# Nanobody mutations at the Gp44 interface

Target, Gp44: MDHRLSSRIDAPYSDSEKAEDMRMMRIVLADYTRNGIATMTESEKVTYLSASLLSAYQLIRSVAGDEWVRSWLEAALYDVKNNPCAVEIRKPS

Starting nanobody (VHH): QVQLVETGGGLVQTGGSLRLSCKASGRTFSTYTMGWFRQAPGKERDFVAKISGTGRSTTYADSVKGRFTISRDNASNMVYLLMNNLKPEDTAVYYCAARPSFGGYSTAAERFSYWGQGTQVTVSS

Co-folded model of the target and the binder:
Amino acid sequence: MDHRLSSRIDAPYSDSEKAEDMRMMRIVLADYTRNGIATMTESEKVTYLSASLLSAYQLIRSVAGDEWVRSWLEAALYDVKNNPCAVEIRKPS
Amino acid sequence: QVQLVETGGGLVQTGGSLRLSCKASGRTFSTYTMGWFRQAPGKERDFVAKISGTGRSTTYADSVKGRFTISRDNASNMVYLLMNNLKPEDTAVYYCAARPSFGGYSTAAERFSYWGQGTQVTVSS
Repeated sequence: MDHRLSSRIDAPYSDSEKAEDMRMMRIVLADYTRNGIATMTESEKVTYLSASLLSAYQLIRSVAGDEWVRSWLEAALYDVKNNPCAVEIRKPS
Repeated sequence: QVQLVETGGGLVQTGGSLRLSCKASGRTFSTYTMGWFRQAPGKERDFVAKISGTGRSTTYADSVKGRFTISRDNASNMVYLLMNNLKPEDTAVYYCAARPSFGGYSTAAERFSYWGQGTQVTVSS
């Protein structure tokens, strides 16, 4: 039986794609800032972000379905293994 | 499950044009990044083009820039590859592929999870 071919994908991640993807991300990050994440203790940050992640995870399962989420999780795992964290929480000045 | 069906392959002369179509089934088509890949006999599958869920961002392999155009119609769940100025080197099986449109990932290679059966394109000298 012919093996289903796995893709070797090396598509460049363009500035246009980065801008499109970052639009919604900026909205969400602004909401975290407005909710005071920068002034939380480390324990509070982890607890708050864990709750945010779990609730978003359940909502995406409802809206897009489990197959969508499975693919997202595979990409996220790959990203954690291969890329540095893309954001940081700035201290209040 | 996302299911993808390609049509529009065939035999064409060098310099000719062909348009491939891919019908996607499943929910929330606009939340998927769509792509075209190709595989010549004895070669690895190579990236050709991709288009974001909204259609606002497109990416092409260097070998096809200026000759191929990817587009999508989210109302009909279709993605297209218009291939102009075809060359014998473009001969391959062409595959439609899909993955969720992710936000926030930086430069990681994108992995496509769903694949069609492929359609043959043959460019004669």

The site combined an acidic helical stretch of Gp44 (E17, E20, D21), a helical face bearing W68, W72 and Y78, and a loop running from S6 to S14. Initially, the nanobody's CDR2 met the acidic stretch, CDR1 and CDR3 lay against the tryptophans, and framework residues touched the loop.

All structures and outcomes here are computational predictions, plausible but not verified by experiment. Numbering is sequential along each chain rather than by an antibody scheme. Every mutation was made in the nanobody, on the best design so far, called the template.

## 1. E110I and S113G

In CDR3, E110 grazed target I9 and Y13, while S113 hydrogen-bonded to target S71. The design ranked level with the starting template, which was retained. I110 only brushed target D10 and G113 made no lasting contact, suggesting that the serine's hydrogen bond was dispensable here.

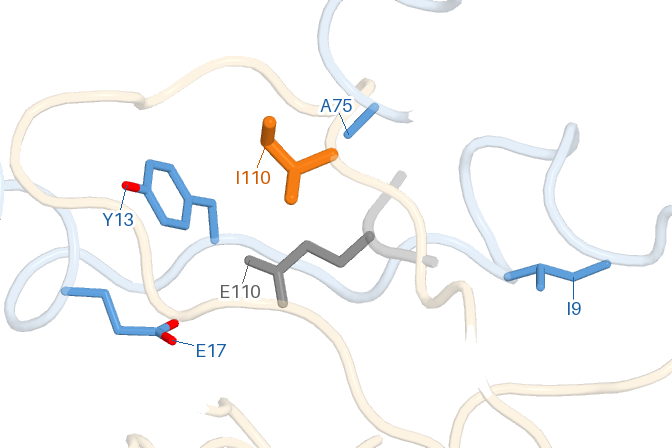
E110I near target I9, Y13, E17 and A75, with the old side chain gray, the new one orange and target residues blue. These views use one predicted model apiece and draw its polar contacts as dashes; only those that persist from model to model count as bonds in the text.

## 2. P100T and Y105E

CDR3's P100 rested on target W68 and S71, and Y105 on target W72 and D79. This pair was expected to hurt and was dropped. No reliable pose emerged. Losing proline's rigidity or bringing a carboxylate near target D79 could each have been responsible.

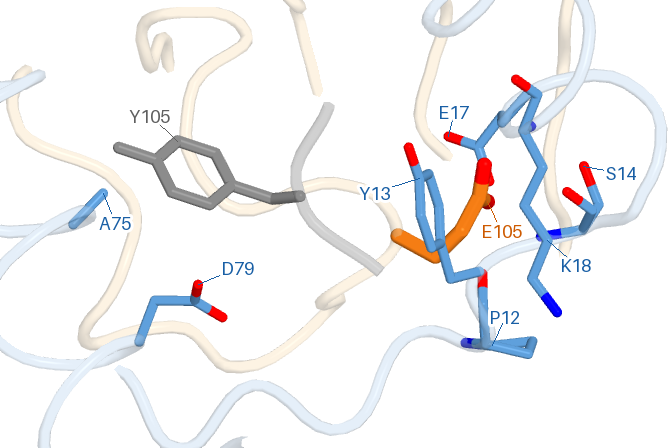
Y105E, overlaid on the template's pose, near target Y13, E17, A75 and D79.

## 3. T107P

T107 in CDR3 lay just within reach of target N83. Predicted binding was essentially unchanged, so the template stayed. Proline packed against N83, but nanobody F102 lost touch with target S71, perhaps offsetting the gain.

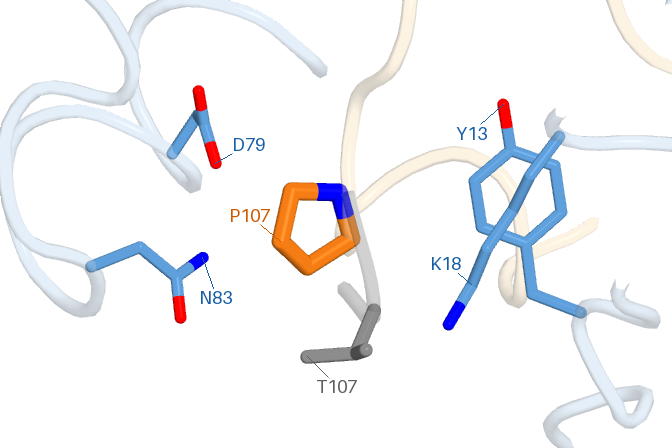
T107P beside target Y13, K18, D79 and N83.

## 4. S57P and F102P

CDR2's S57 hydrogen-bonded to target S16 and E20, and CDR3's F102 packed on target S71, W72 and A75. The ranking hardly moved, and neither mutation was kept. P57 traded hydrogen bonds for packing on target E17 and E20, while P102 only skimmed target D21 and W72. Apparently neither original side chain was essential in this pose.

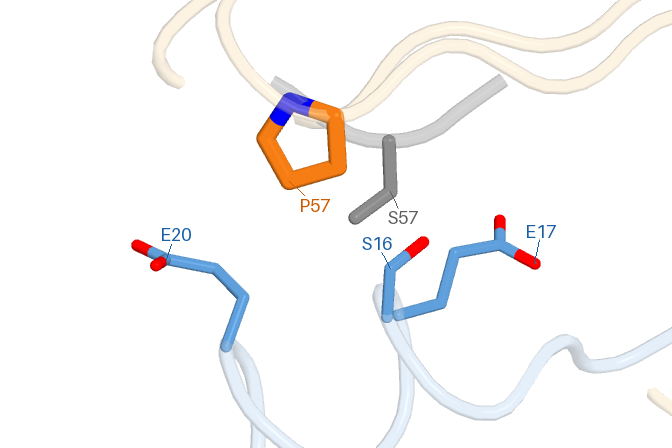
S57P with target S16, E17 and E20.

## 5. T31M and R111Y

T31 in CDR1 hydrogen-bonded to target W68, while R111 in CDR3 made only glancing contact with target I9 and Y78. The design ranked higher and became the template.

In a shifted pose, M31 packed on target A64 and W68 and kept the backbone hydrogen bond. Y111 lay against target A75, Y78 and D79 and hydrogen-bonded to D79 and N83. Tyrosine plausibly suited this patch by offering both a flat ring and a polar tip, although the mutations were not tested separately.

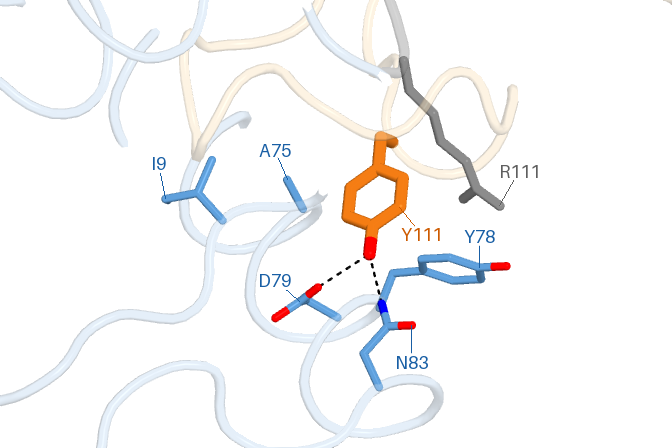
R111Y among target A75, Y78, D79 and N83.

## 6. T107S and A109P

Neither T107 nor A109, both in CDR3, had a stable target contact in the new template. The double mutant was predicted to bind better and was carried forward.

The pose moved again. S107 formed hydrogen bonds with the backbone of target A11, P109 packed on target R8, and framework F47 paired backbone to backbone with target I9. Together, the small serine and rigid proline may have shaped CDR3 to fit the target loop.

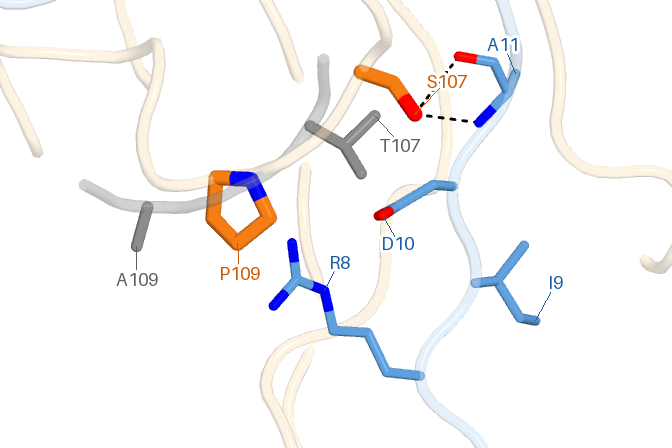
T107S and A109P along target R8, I9, D10 and A11.

## 7. F102D and G104E

By this point F102 packed on target D21 and M25, and its CDR3 neighbour G104 grazed target Y13 and D21. The design ranked far lower and was discarded. D102 moved to target W68 and W72, E104 found no steady partner, and framework contacts with target I9 and A11 disappeared. Repulsion between the added carboxylates and the acidic helix probably contributed.

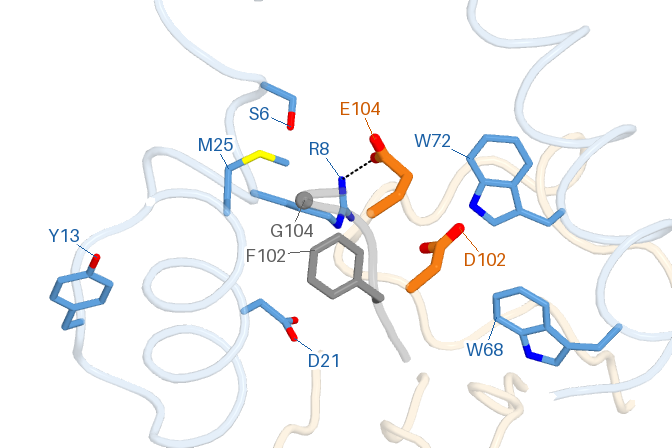
F102D and G104E with target Y13, D21, M25, W68 and W72.

## 8. P100L and S106G

P100 sat against target W68, S71 and W72, whereas S106 in CDR3 lightly touched target A11, P12 and Y13. Predicted binding was much worse, leaving the template in place. The model found no dependable pose. Both mutations allowed more backbone freedom, which may have loosened CDR3.

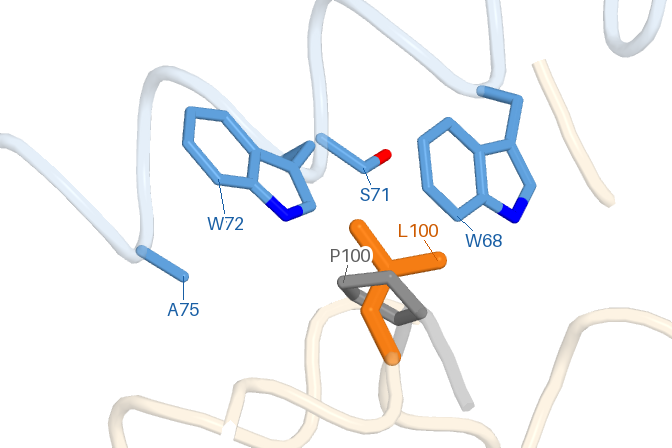
P100L beside target W68, S71, W72 and A75.

## 9. T54G and Y111F

CDR2's T54 hydrogen-bonded to target E20, and Y111 to target D79 and N83. Removing both hydroxyls was expected to hurt badly, and the design was set aside. G54 lost contact, while F111 packed on target E74 and A75 in an altered pose. The hydroxyls probably helped position the nanobody, but their separate contributions remained unknown.

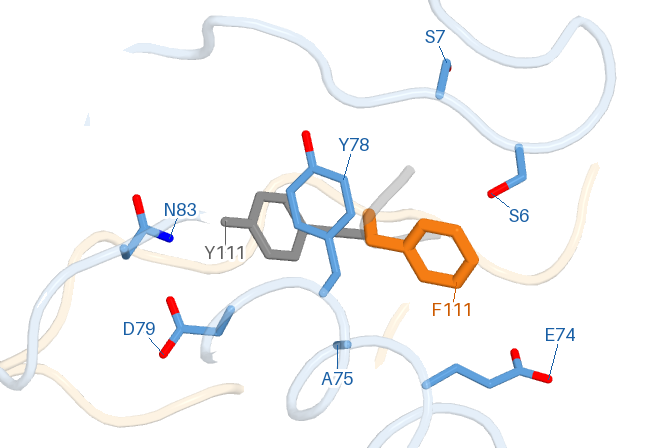
Y111F with target E74, A75, Y78, D79 and N83.

## 10. F102H

The template's F102 placed a nonpolar ring against target D21 and M25. With histidine there, the design ranked higher and took over as template. H102 hydrogen-bonded to D21, and nanobody Y105 gained a hydrogen bond to the backbone of target A76. A ring able to donate a hydrogen bond likely suited the carboxylate better.

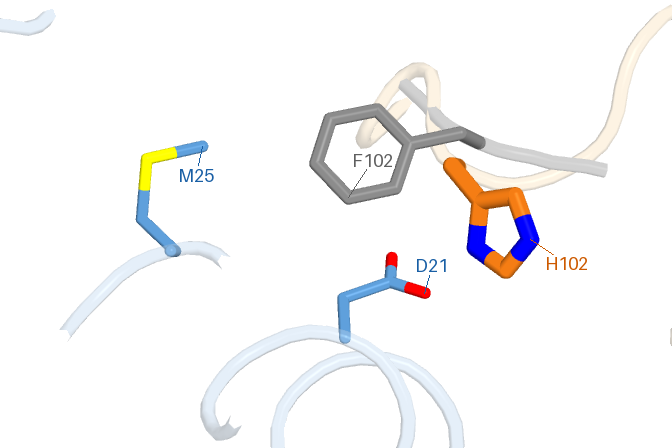
F102H beside target D21 and M25.

## 11. P109Y

P109 packed against target R8. Tyrosine in its place was predicted to bind far worse and was not adopted. Y109 had no consistent contact, and the changed pose cost nanobody S57 its hydrogen bonds to target S16 and E20. Proline's compact shape or backbone constraint therefore seemed important to the wider fit.

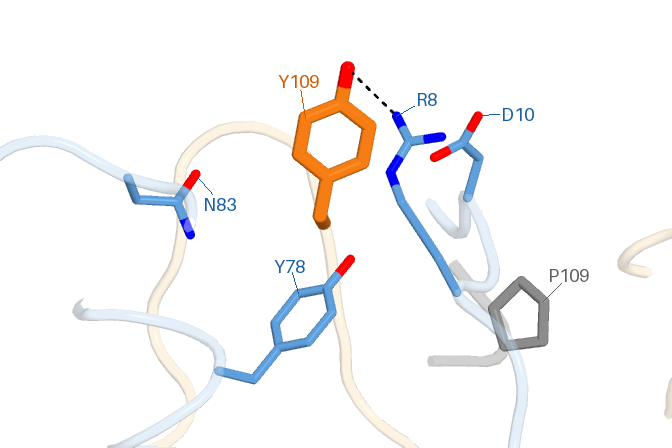
P109Y near target R8, D10, Y78 and N83, with the old binder overlaid on the new pose.

## 12. P100K and S106Y

P100 contacted target W68, S71, W72 and A75, while S106 skirted the target loop from D10 to Y13. This design fell far below the template and was dropped. With no trustworthy pose, the cause was uncertain, though both larger side chains might have crowded the interface.

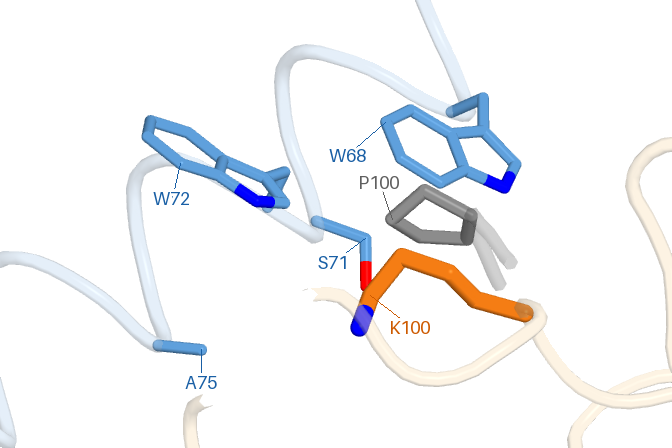
P100K with target W68, S71, W72 and A75.

## 13. M31T and R56K

M31 packed on target A64 and W68, and CDR2's R56 lightly touched target S16 and E20. The pair was expected to make little difference, so the template stood. T31 packed on and hydrogen-bonded to W68, while K56 preserved the charge and light contacts. This tolerance hinted that Y111 had supplied more of design 5's gain than methionine.

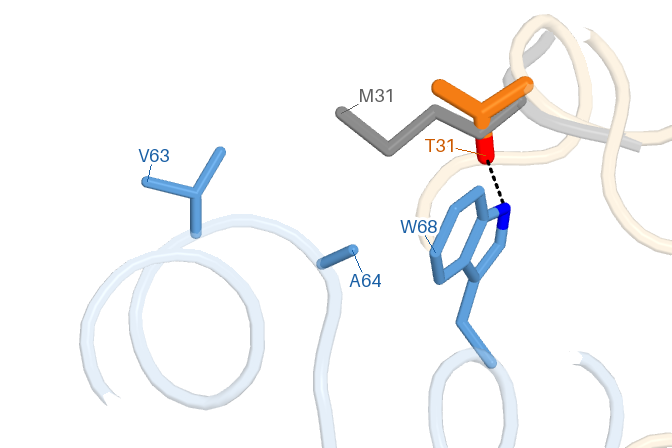
M31T beside target V63, A64 and W68.

## 14. P100D and Y105H

P100 occupied its site beside the target tryptophans, while Y105 packed on target A75 and D79 and bonded to the A76 backbone. The ranking dropped sharply, and the template was kept.

D100 still reached target W68, S71 and W72, but H105 turned to target Y13. The rearrangement broke CDR2's links from K50 to target E17 and from S52 to target E20. Every replacement of P100 had accompanied a decline, suggesting a structural role, although each came with another mutation.

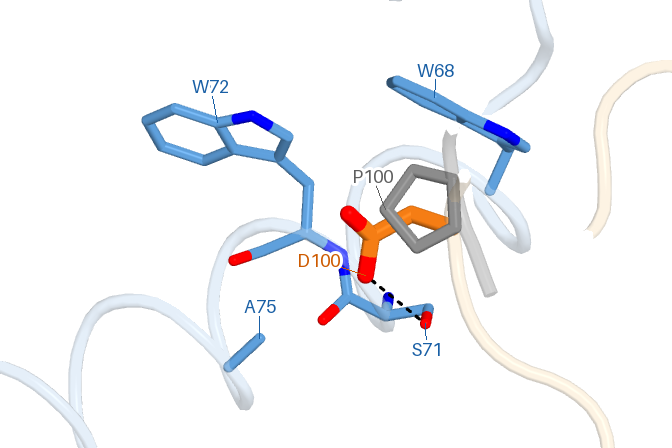
P100D against target W68, S71, W72 and A75.

## 15. M31L and Y114K

M31 lay on target A64 and W68, and CDR3's Y114 packed on target S71 and hydrogen-bonded to the backbone of target E67. These mutations were expected to help, and both entered the template.

L31 preserved methionine's contacts, K114 formed a salt bridge with E67, and nanobody R99 gained one with target E17. Improved charge pairing was a plausible explanation, though leucine may also have contributed.

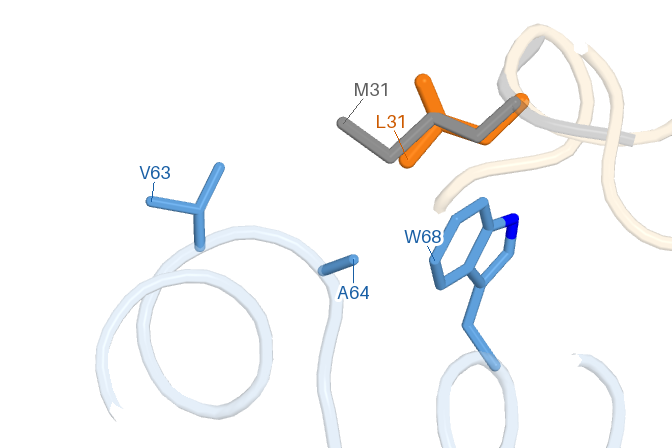
M31L with target V63, A64 and W68.

## 16. R56D

In this template, R56 formed a salt bridge with target E20. Reversing its charge gave worse predicted binding, and arginine was retained. D56 sat close to E20, probably replacing attraction with repulsion, consistent with the earlier tolerance of lysine.

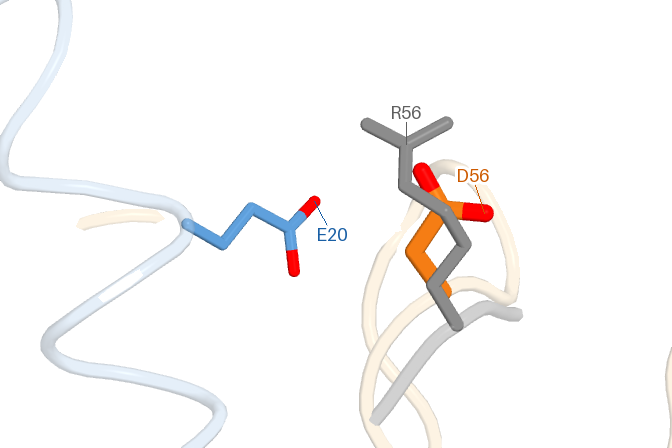
R56D beside target E20.

## The resulting nanobody

Design 15 was the best overall, ranking far above the start with a confidently predicted interface. It carried T31L, F102H, T107S, A109P, R111Y and Y114K.

Final sequence: QVQLVETGGGLVQTGGSLRLSCKASGRTFSLYTMGWFRQAPGKERDFVAKISGTGRSTTYADSVKGRFTISRDNASNMVYLLMNNLKPEDTAVYYCAARPSHGGYSSAPEYFSKWGQGTQVTVSS

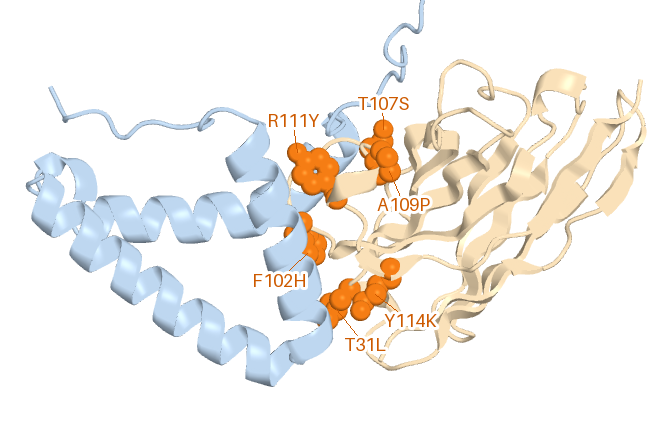
The final complex, with Gp44 pale blue, the nanobody pale orange and side chains differing from the start as orange spheres.

## What Gp44 asks of a binder

The predictions favored hydrogen-bond donors and positive charges facing the target's acids: nanobody K50 and R99 at E17, S52, T54, R56 and S57 at E20, H102 at D21, and K114 at E67.

On the target's aromatic helical face, they favored proline at nanobody position 100 and tyrosines at 105 and 111, with Y111 both packing and hydrogen-bonding. Position 31 accepted threonine, methionine or leucine against target W68. Along the target loop, the preferred pairing was a small serine at nanobody 107, bonding to A11, and proline at 109, against R8.

The clearest changes to avoid were an acid at nanobody 56 and a bulky tyrosine at 109. Paired mutations also argued against replacing P100, adding acids at 102 and 104, or removing the hydroxyls at 54 and 111 together.